Student: What is the target, and where does the binder sit?

Tutor: It is a DUF982 domain-containing protein from Shinella, possibly just one domain. A nanobody sits against a mostly helical site. All structures and binding effects here are inferred by computation, not observed.

Student: The target sequence is: MPTTHWNRKLGILLPGALRPRFIEDIGNAMYVLAELWPVTYGKAYQRALAFCARALEGRGSAVRARLAFIAAAREARVQIVS

The starting nanobody, numbered sequentially, is: DVQLQESGGGSVQAGGSLTLSCTASGLTGRILLSGWYRQAPGKERELIATIFVAGYIHYKDSVQGRFIITRDNTGDNTKSTVTLQMNRLKPEDTAVYYCNTLVGGTYERTWGQGTRVTVSS

This is the structural model for those sequences.
Amino acid sequence: MPTTHWNRKLGILLPGALRPRFIEDIGNAMYVLAELWPVTYGKAYQRALAFCARALEGRGSAVRARLAFIAAAREARVQIVS
Amino acid sequence: DVQLQESGGGSVQAGGSLTLSCTASGLTGRILLSGWYRQAPGKERELIATIFVAGYIHYKDSVQGRFIITRDNTGDNTKSTVTLQMNRLKPEDTAVYYCNTLVGGTYERTWGQGTRVTVSS
Repeated sequence: MPTTHWNRKLGILLPGALRPRFIEDIGNAMYVLAELWPVTYGKAYQRALAFCARALEGRGSAVRARLAFIAAAREARVQIVS
Repeated sequence: DVQLQESGGGSVQAGGSLTLSCTASGLTGRILLSGWYRQAPGKERELIATIFVAGYIHYKDSVQGRFIITRDNTGDNTKSTVTLQMNRLKPEDTAVYYCNTLVGGTYERTWGQGTRVTVSS
């Protein structure tokens, strides 16, 4: 069963945002990384892009994409609010 | 080095259509996303459409339903073409349009030089 959704949504508070954004769709996660993220560099950032891309292509794990996204948030000091 | 070339800009009357093209060459890896941005005189550059790997697409609300982004996957691994079909153009769509791509491996973003679109009322 291919999946591009996480079983539990992930809440983040982007810099300058007044309210959290909740993410459960890996396509939306990739959009957030590519267009709304506070940095465009970092090893965890690059891994998050790679794992989200693999999951969207049906070549990877939604769980691994979620974990990579969380690591990228920690790297960029983006608050996770769950 | 990845290089992007935009084409297809020009002048058109309101209600008309234009098709922009962006050809990427010198690719060193898989394209993770390609996007179209625009910058109107005196304004900041804004994202209007993005196409990601596996065909996921995001549009800015102001162009949703009027603009269509597509990617041509018929080329070899060293080239890729992304198009933006712009329909029902309005004077507020007047801007320089830039394409942008993000390539895996290096994770570098590359920008084109821009193509001017003028929509007259």

What touches what?

Tutor: The binder's CDR2 covers target G27, M30, Y31, A53, L56 and E57, while CDR3 lies against Q46 and L49. Binder R109 and framework Y37 engage target E35, and R30 in CDR1 pairs with target E57.

Student: The first step is F52Y with Y56W, both in CDR2.

Tutor: This is expected to be a stronger binder and becomes the incumbent. Y52 keeps the contacts with target M30 and Y31. W56 extends beyond target G27 to N28 and Y31, so its broader ring may help, though neither edit is tested alone.

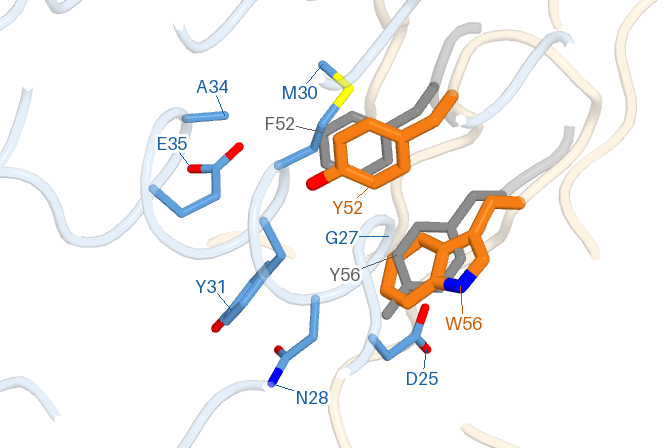
Y56W and F52Y near target G27, N28, M30 and Y31, with old side chains gray, new ones orange and target residues blue. These views use one predicted model apiece and draw its polar contacts as dashes; a bond that most other predictions lack is treated as absent in the text.

Student: What about L32V and L33N in CDR1?

Tutor: Expect a much weaker binder. N33 gains a hydrogen bond to target E35, but V32 no longer grazes target A53, and binder L102 loses its packing against target L49. The leucines may support neighboring loops.

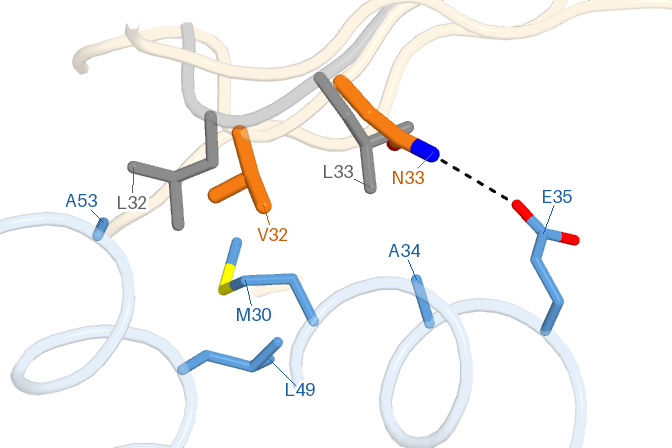
L32V and L33N near target M30, E35 and L49.

Student: And H58S in CDR2 with Y107F in CDR3?

Tutor: That pair is expected to bind far more weakly. F107 still meets target Q46 and L49, whereas little S58 gives up histidine's contact with target Y31, making it the likelier cause.

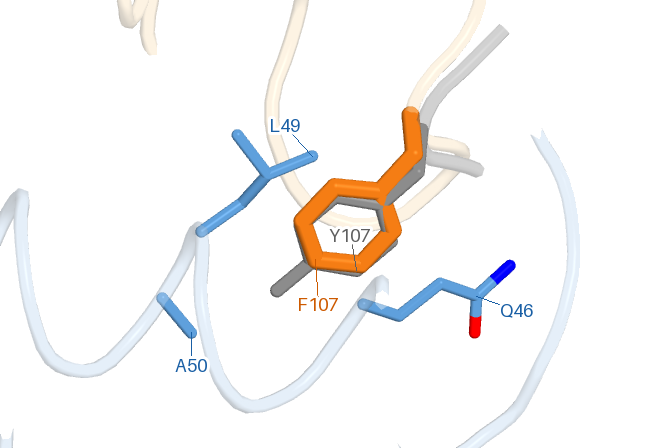
Y107F beside target Q46 and L49.

Student: Next come V53L and W56Q.

Tutor: A much weaker binder is expected, with no reliable placement on the target. Leucine may crowd valine's spot against target A53, L56 and E57, while glutamine lacks the flat ring that covers G27, N28 and Y31.

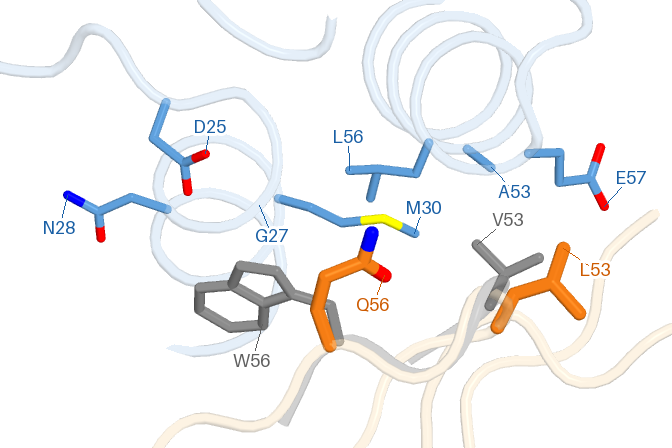
V53L and W56Q near target G27, N28, A53 and L56.

Student: How do T50E, H58F and R109T fare?

Tutor: They give what should be a far weaker binder, whose position is uncertain. Threonine cannot replace R109's salt bridge to target E35, and E50 could put a repelling charge near that same glutamate. F58's effect beside target Y31 cannot be separated out.

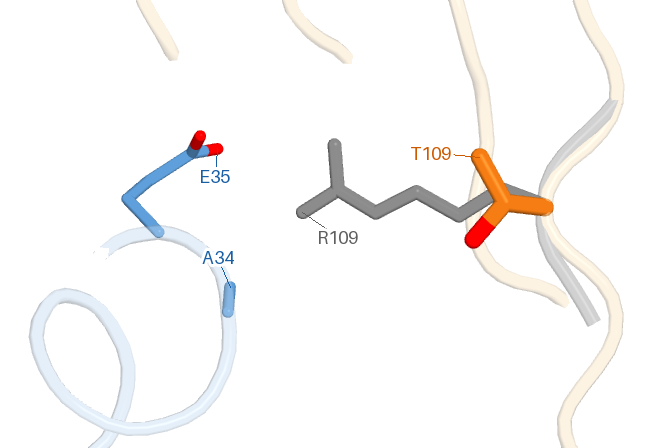
R109T, laid onto the incumbent's pose, near target A34 and E35.

Student: Suppose we take Y52N with T106I in CDR3.

Tutor: The expectation is a weaker binder. N52 keeps target M30 but loses Y31, and binder A54 loses target E57. I106 only brushes target Q46, as threonine does, so the missing ring seems more important.

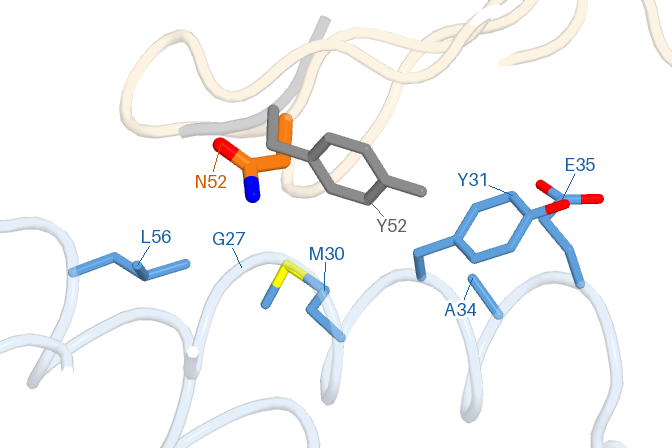
Y52N near target M30 and Y31.

Student: What do A54Q and R109G do?

Tutor: Predicted binding is much weaker, and no dependable arrangement emerges. Glycine removes both the salt bridge to target E35 and the side chain that hydrogen-bonds to A34's backbone. Glutamine adds length against target L56 and E57, with unclear effect.

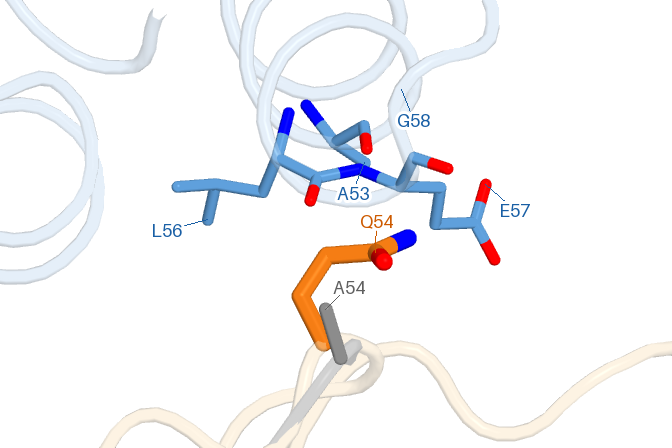
A54Q, laid onto the incumbent's pose, near target L56 and E57.

Student: Now Y52L, V53I and A54Y together?

Tutor: This variant is expected to be a weaker binder. Y54 adds a hydrogen bond to target E57, and binder L32 and T50 gain packing. However, L52 trades target Y31 for G27, and I53 loses A53 and L56 and only skims E57. Those losses may outweigh the gains.

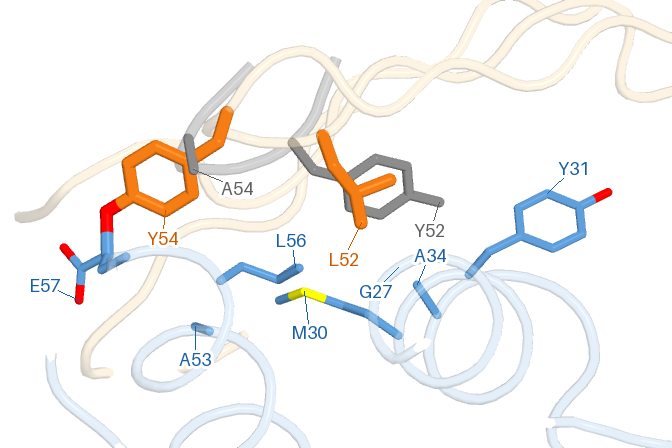
Y52L and A54Y near target M30, Y31, L56 and E57.

Student: How about V53G with R109V?

Tutor: It should be a far weaker binder, and it has no convincing pose. Glycine leaves no side chain against target A53, L56 and E57, while valine offers E35 no positive charge.

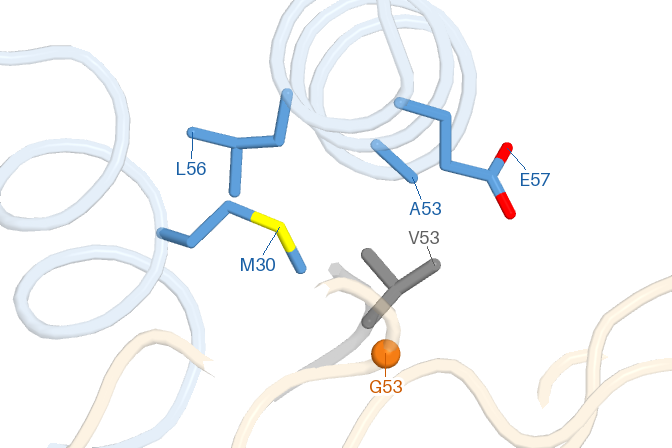
V53G, laid onto the incumbent's pose, near target A53, L56 and E57.

Student: And Y52N with Y107H?

Tutor: Much weaker binding is expected, without a trustworthy placement. N52 removes the ring beside target M30 and Y31. Histidine, smaller and more polar than tyrosine, may also cover target L49 poorly.

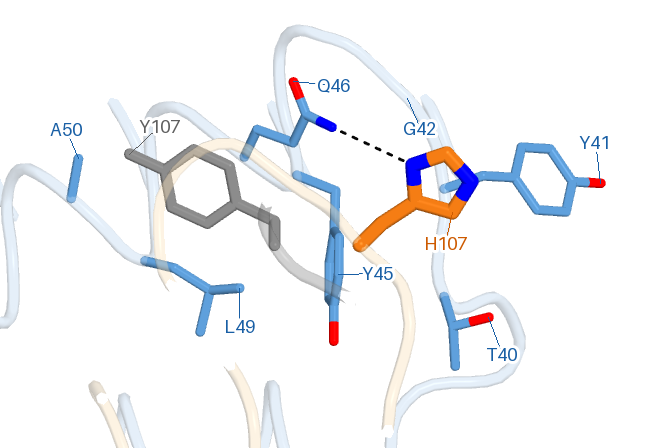
Y107H near target Y45, Q46 and L49.

Student: What follows from W56S and, in CDR3, L102M?

Tutor: A far weaker binder is predicted. M102 preserves the contact with target L49, but S56 loses N28 and Y31 and hardly reaches G27. Glycine leaves an exposed patch of helix that a ring probably covers better.

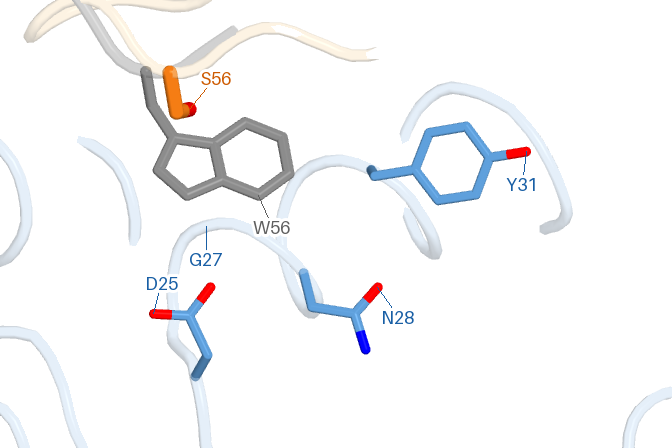
W56S near target G27, N28 and Y31.

Student: Then Y52F with Y107S?

Tutor: We expect a much weaker binder, with no settled position. F52 reaches target M30 and Y31 in the starting design, so suspicion falls more on serine, which removes the ring against Q46 and L49.

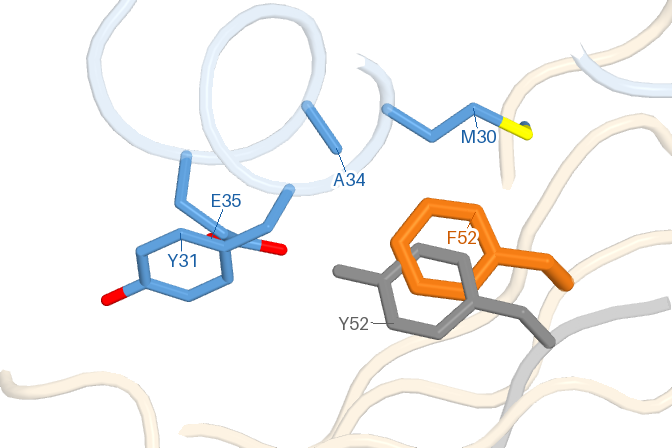
Y52F near target M30 and Y31.

Student: What happens with V53E and Y107Q?

Tutor: These are expected to make a far weaker binder, again with an uncertain pose. E53 would bring negative charge beside target L56 and E57, and glutamine offers L49 less nonpolar surface than tyrosine.

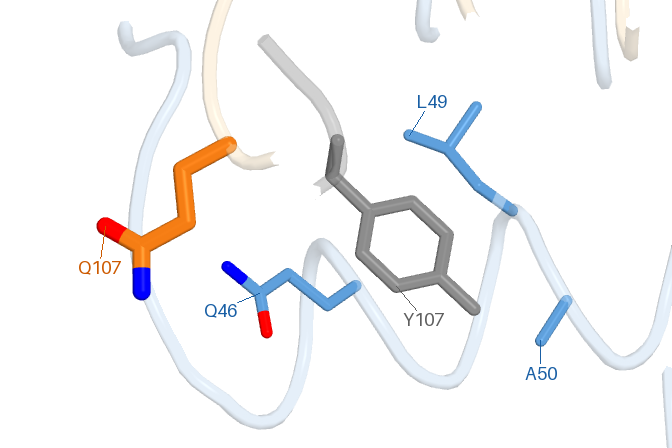
Y107Q, laid onto the incumbent's pose, near target Q46 and L49.

Student: How does L102M do alongside V103L?

Tutor: It is expected to be a stronger binder, and both edits enter the incumbent. M102 only grazes target Y45 and L49, where leucine packs against L49, and position 103 has no lasting target contact before or after. The contacts do not explain the gain.

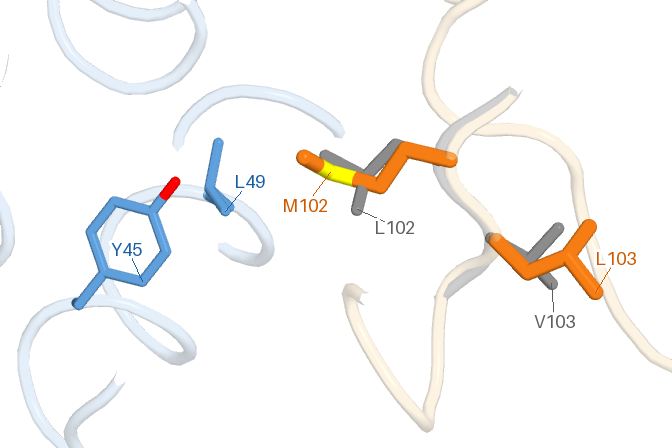
L102M and V103L with target Y45 and L49.

Student: Consider L32W with T106H.

Tutor: That should be a much weaker binder. W32 packs against target M30, Y31 and A34 and hydrogen-bonds to E35, but the nanobody sits differently, and H106 loses threonine's light touch on Q46. The large ring may displace the earlier fit.

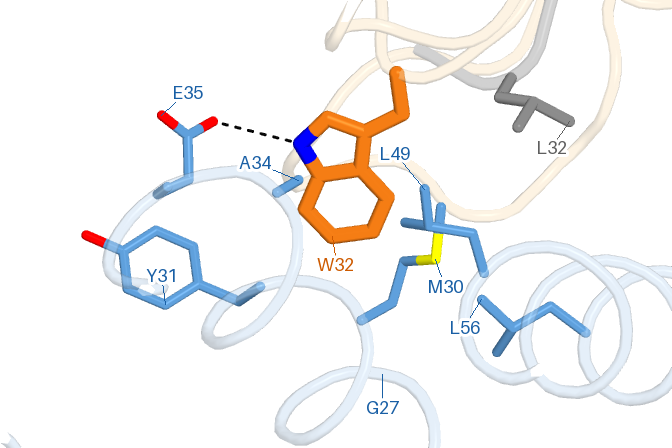
L32W near target M30, Y31, A34 and E35.

Student: What about H58F, T106S and Y107L?

Tutor: Expect a far weaker binder. F58 still meets target Y31, L107 still meets Q46 and L49, and S106 loses only a glancing contact with Q46. Such similar contacts leave the drop unexplained.

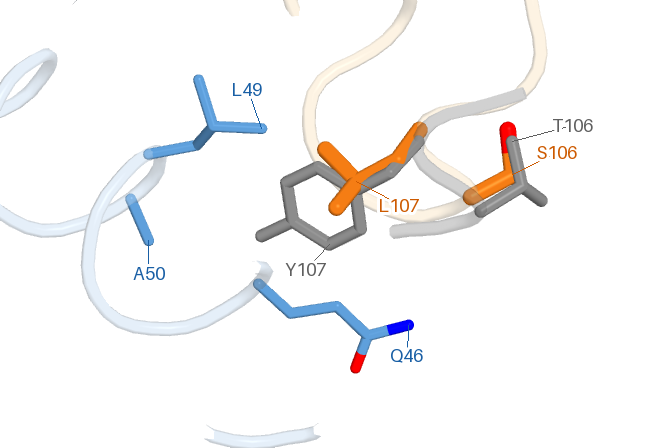
Y107L and T106S near target Q46 and L49.

Student: And L32M with M102L?

Tutor: A much weaker binder is expected here too. M32 presses on target M30 and L49, which leucine only brushes, and L102 packs against L49 again. Closer contact does not account for the loss, though every step replacing binder L32 fares poorly.

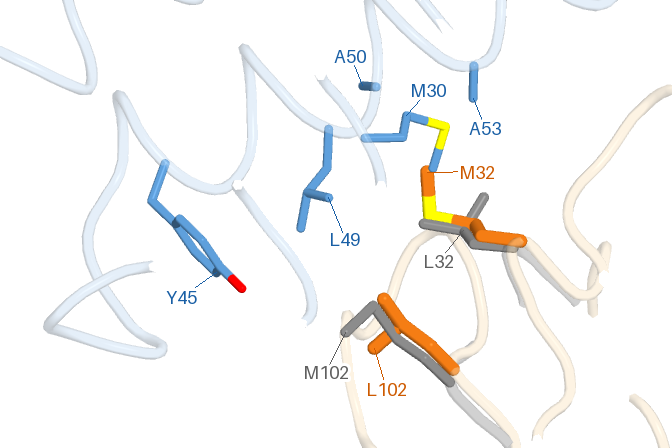
L32M and M102L near target M30 and L49.

Student: What of G55N in CDR2, with M102L and Y107F?

Tutor: This combination is expected to be a stronger binder and becomes the incumbent. L102 restores packing against target L49, and F107 keeps Q46 and L49, so the tyrosine hydroxyl seems dispensable. Position 55 makes no persistent target contact either way, and no single edit can take the credit.

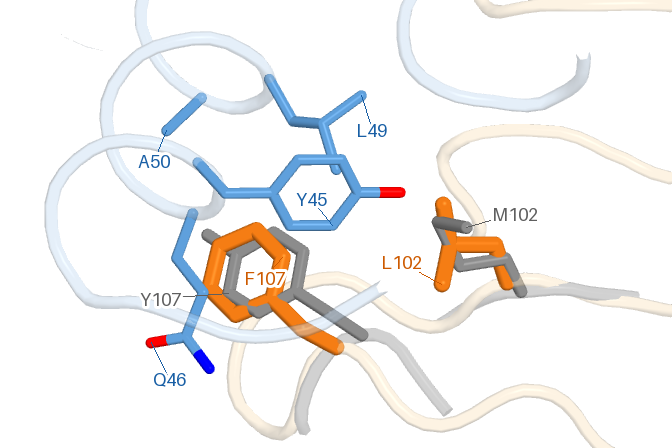
Y107F and M102L near target Q46 and L49.

Student: Which design is best overall?

Tutor: That one, which is expected to be a much stronger binder than the start. It carries F52Y, G55N, Y56W, V103L and Y107F, and in its confidently modelled interface W56 also hydrogen-bonds to target D25.

Its sequence is: DVQLQESGGGSVQAGGSLTLSCTASGLTGRILLSGWYRQAPGKERELIATIYVANWIHYKDSVQGRFIITRDNTGDNTKSTVTLQMNRLKPEDTAVYYCNTLLGGTFERTWGQGTRVTVSS

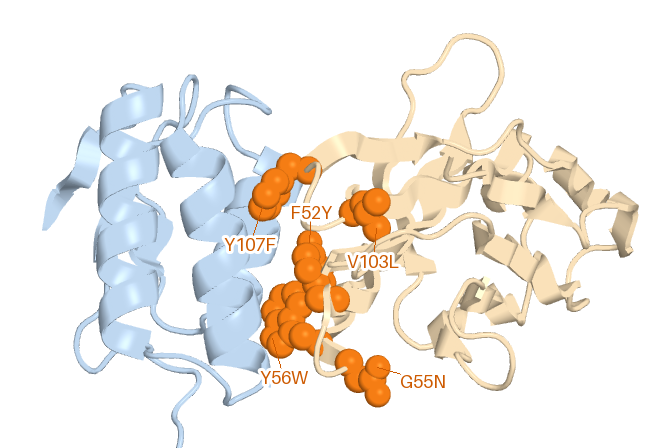
The final complex, with the target pale blue, the binder pale orange and side chains that differ from the start as orange spheres.

Student: So what does this target want from a binder?

Tutor: The predictions favor aromatic cover around target G27, M30 and Y31, from binder Y52, W56 and H58, with framework L47 alongside. They favor compact V53 and A54 against target L56 and E57, and leucine or methionine at 102 with phenylalanine or tyrosine at 107 against L49. Target E35 is best served by binder R109 and Y37, and E57 keeps its salt bridge with R30.

They disfavor small or polar replacements for the rings, replacing binder L32, V53 or R109, and adding acids near the target's glutamates. Because the edits come in groups, these preferences remain inferences, and an extra contact alone does not ensure stronger predicted binding.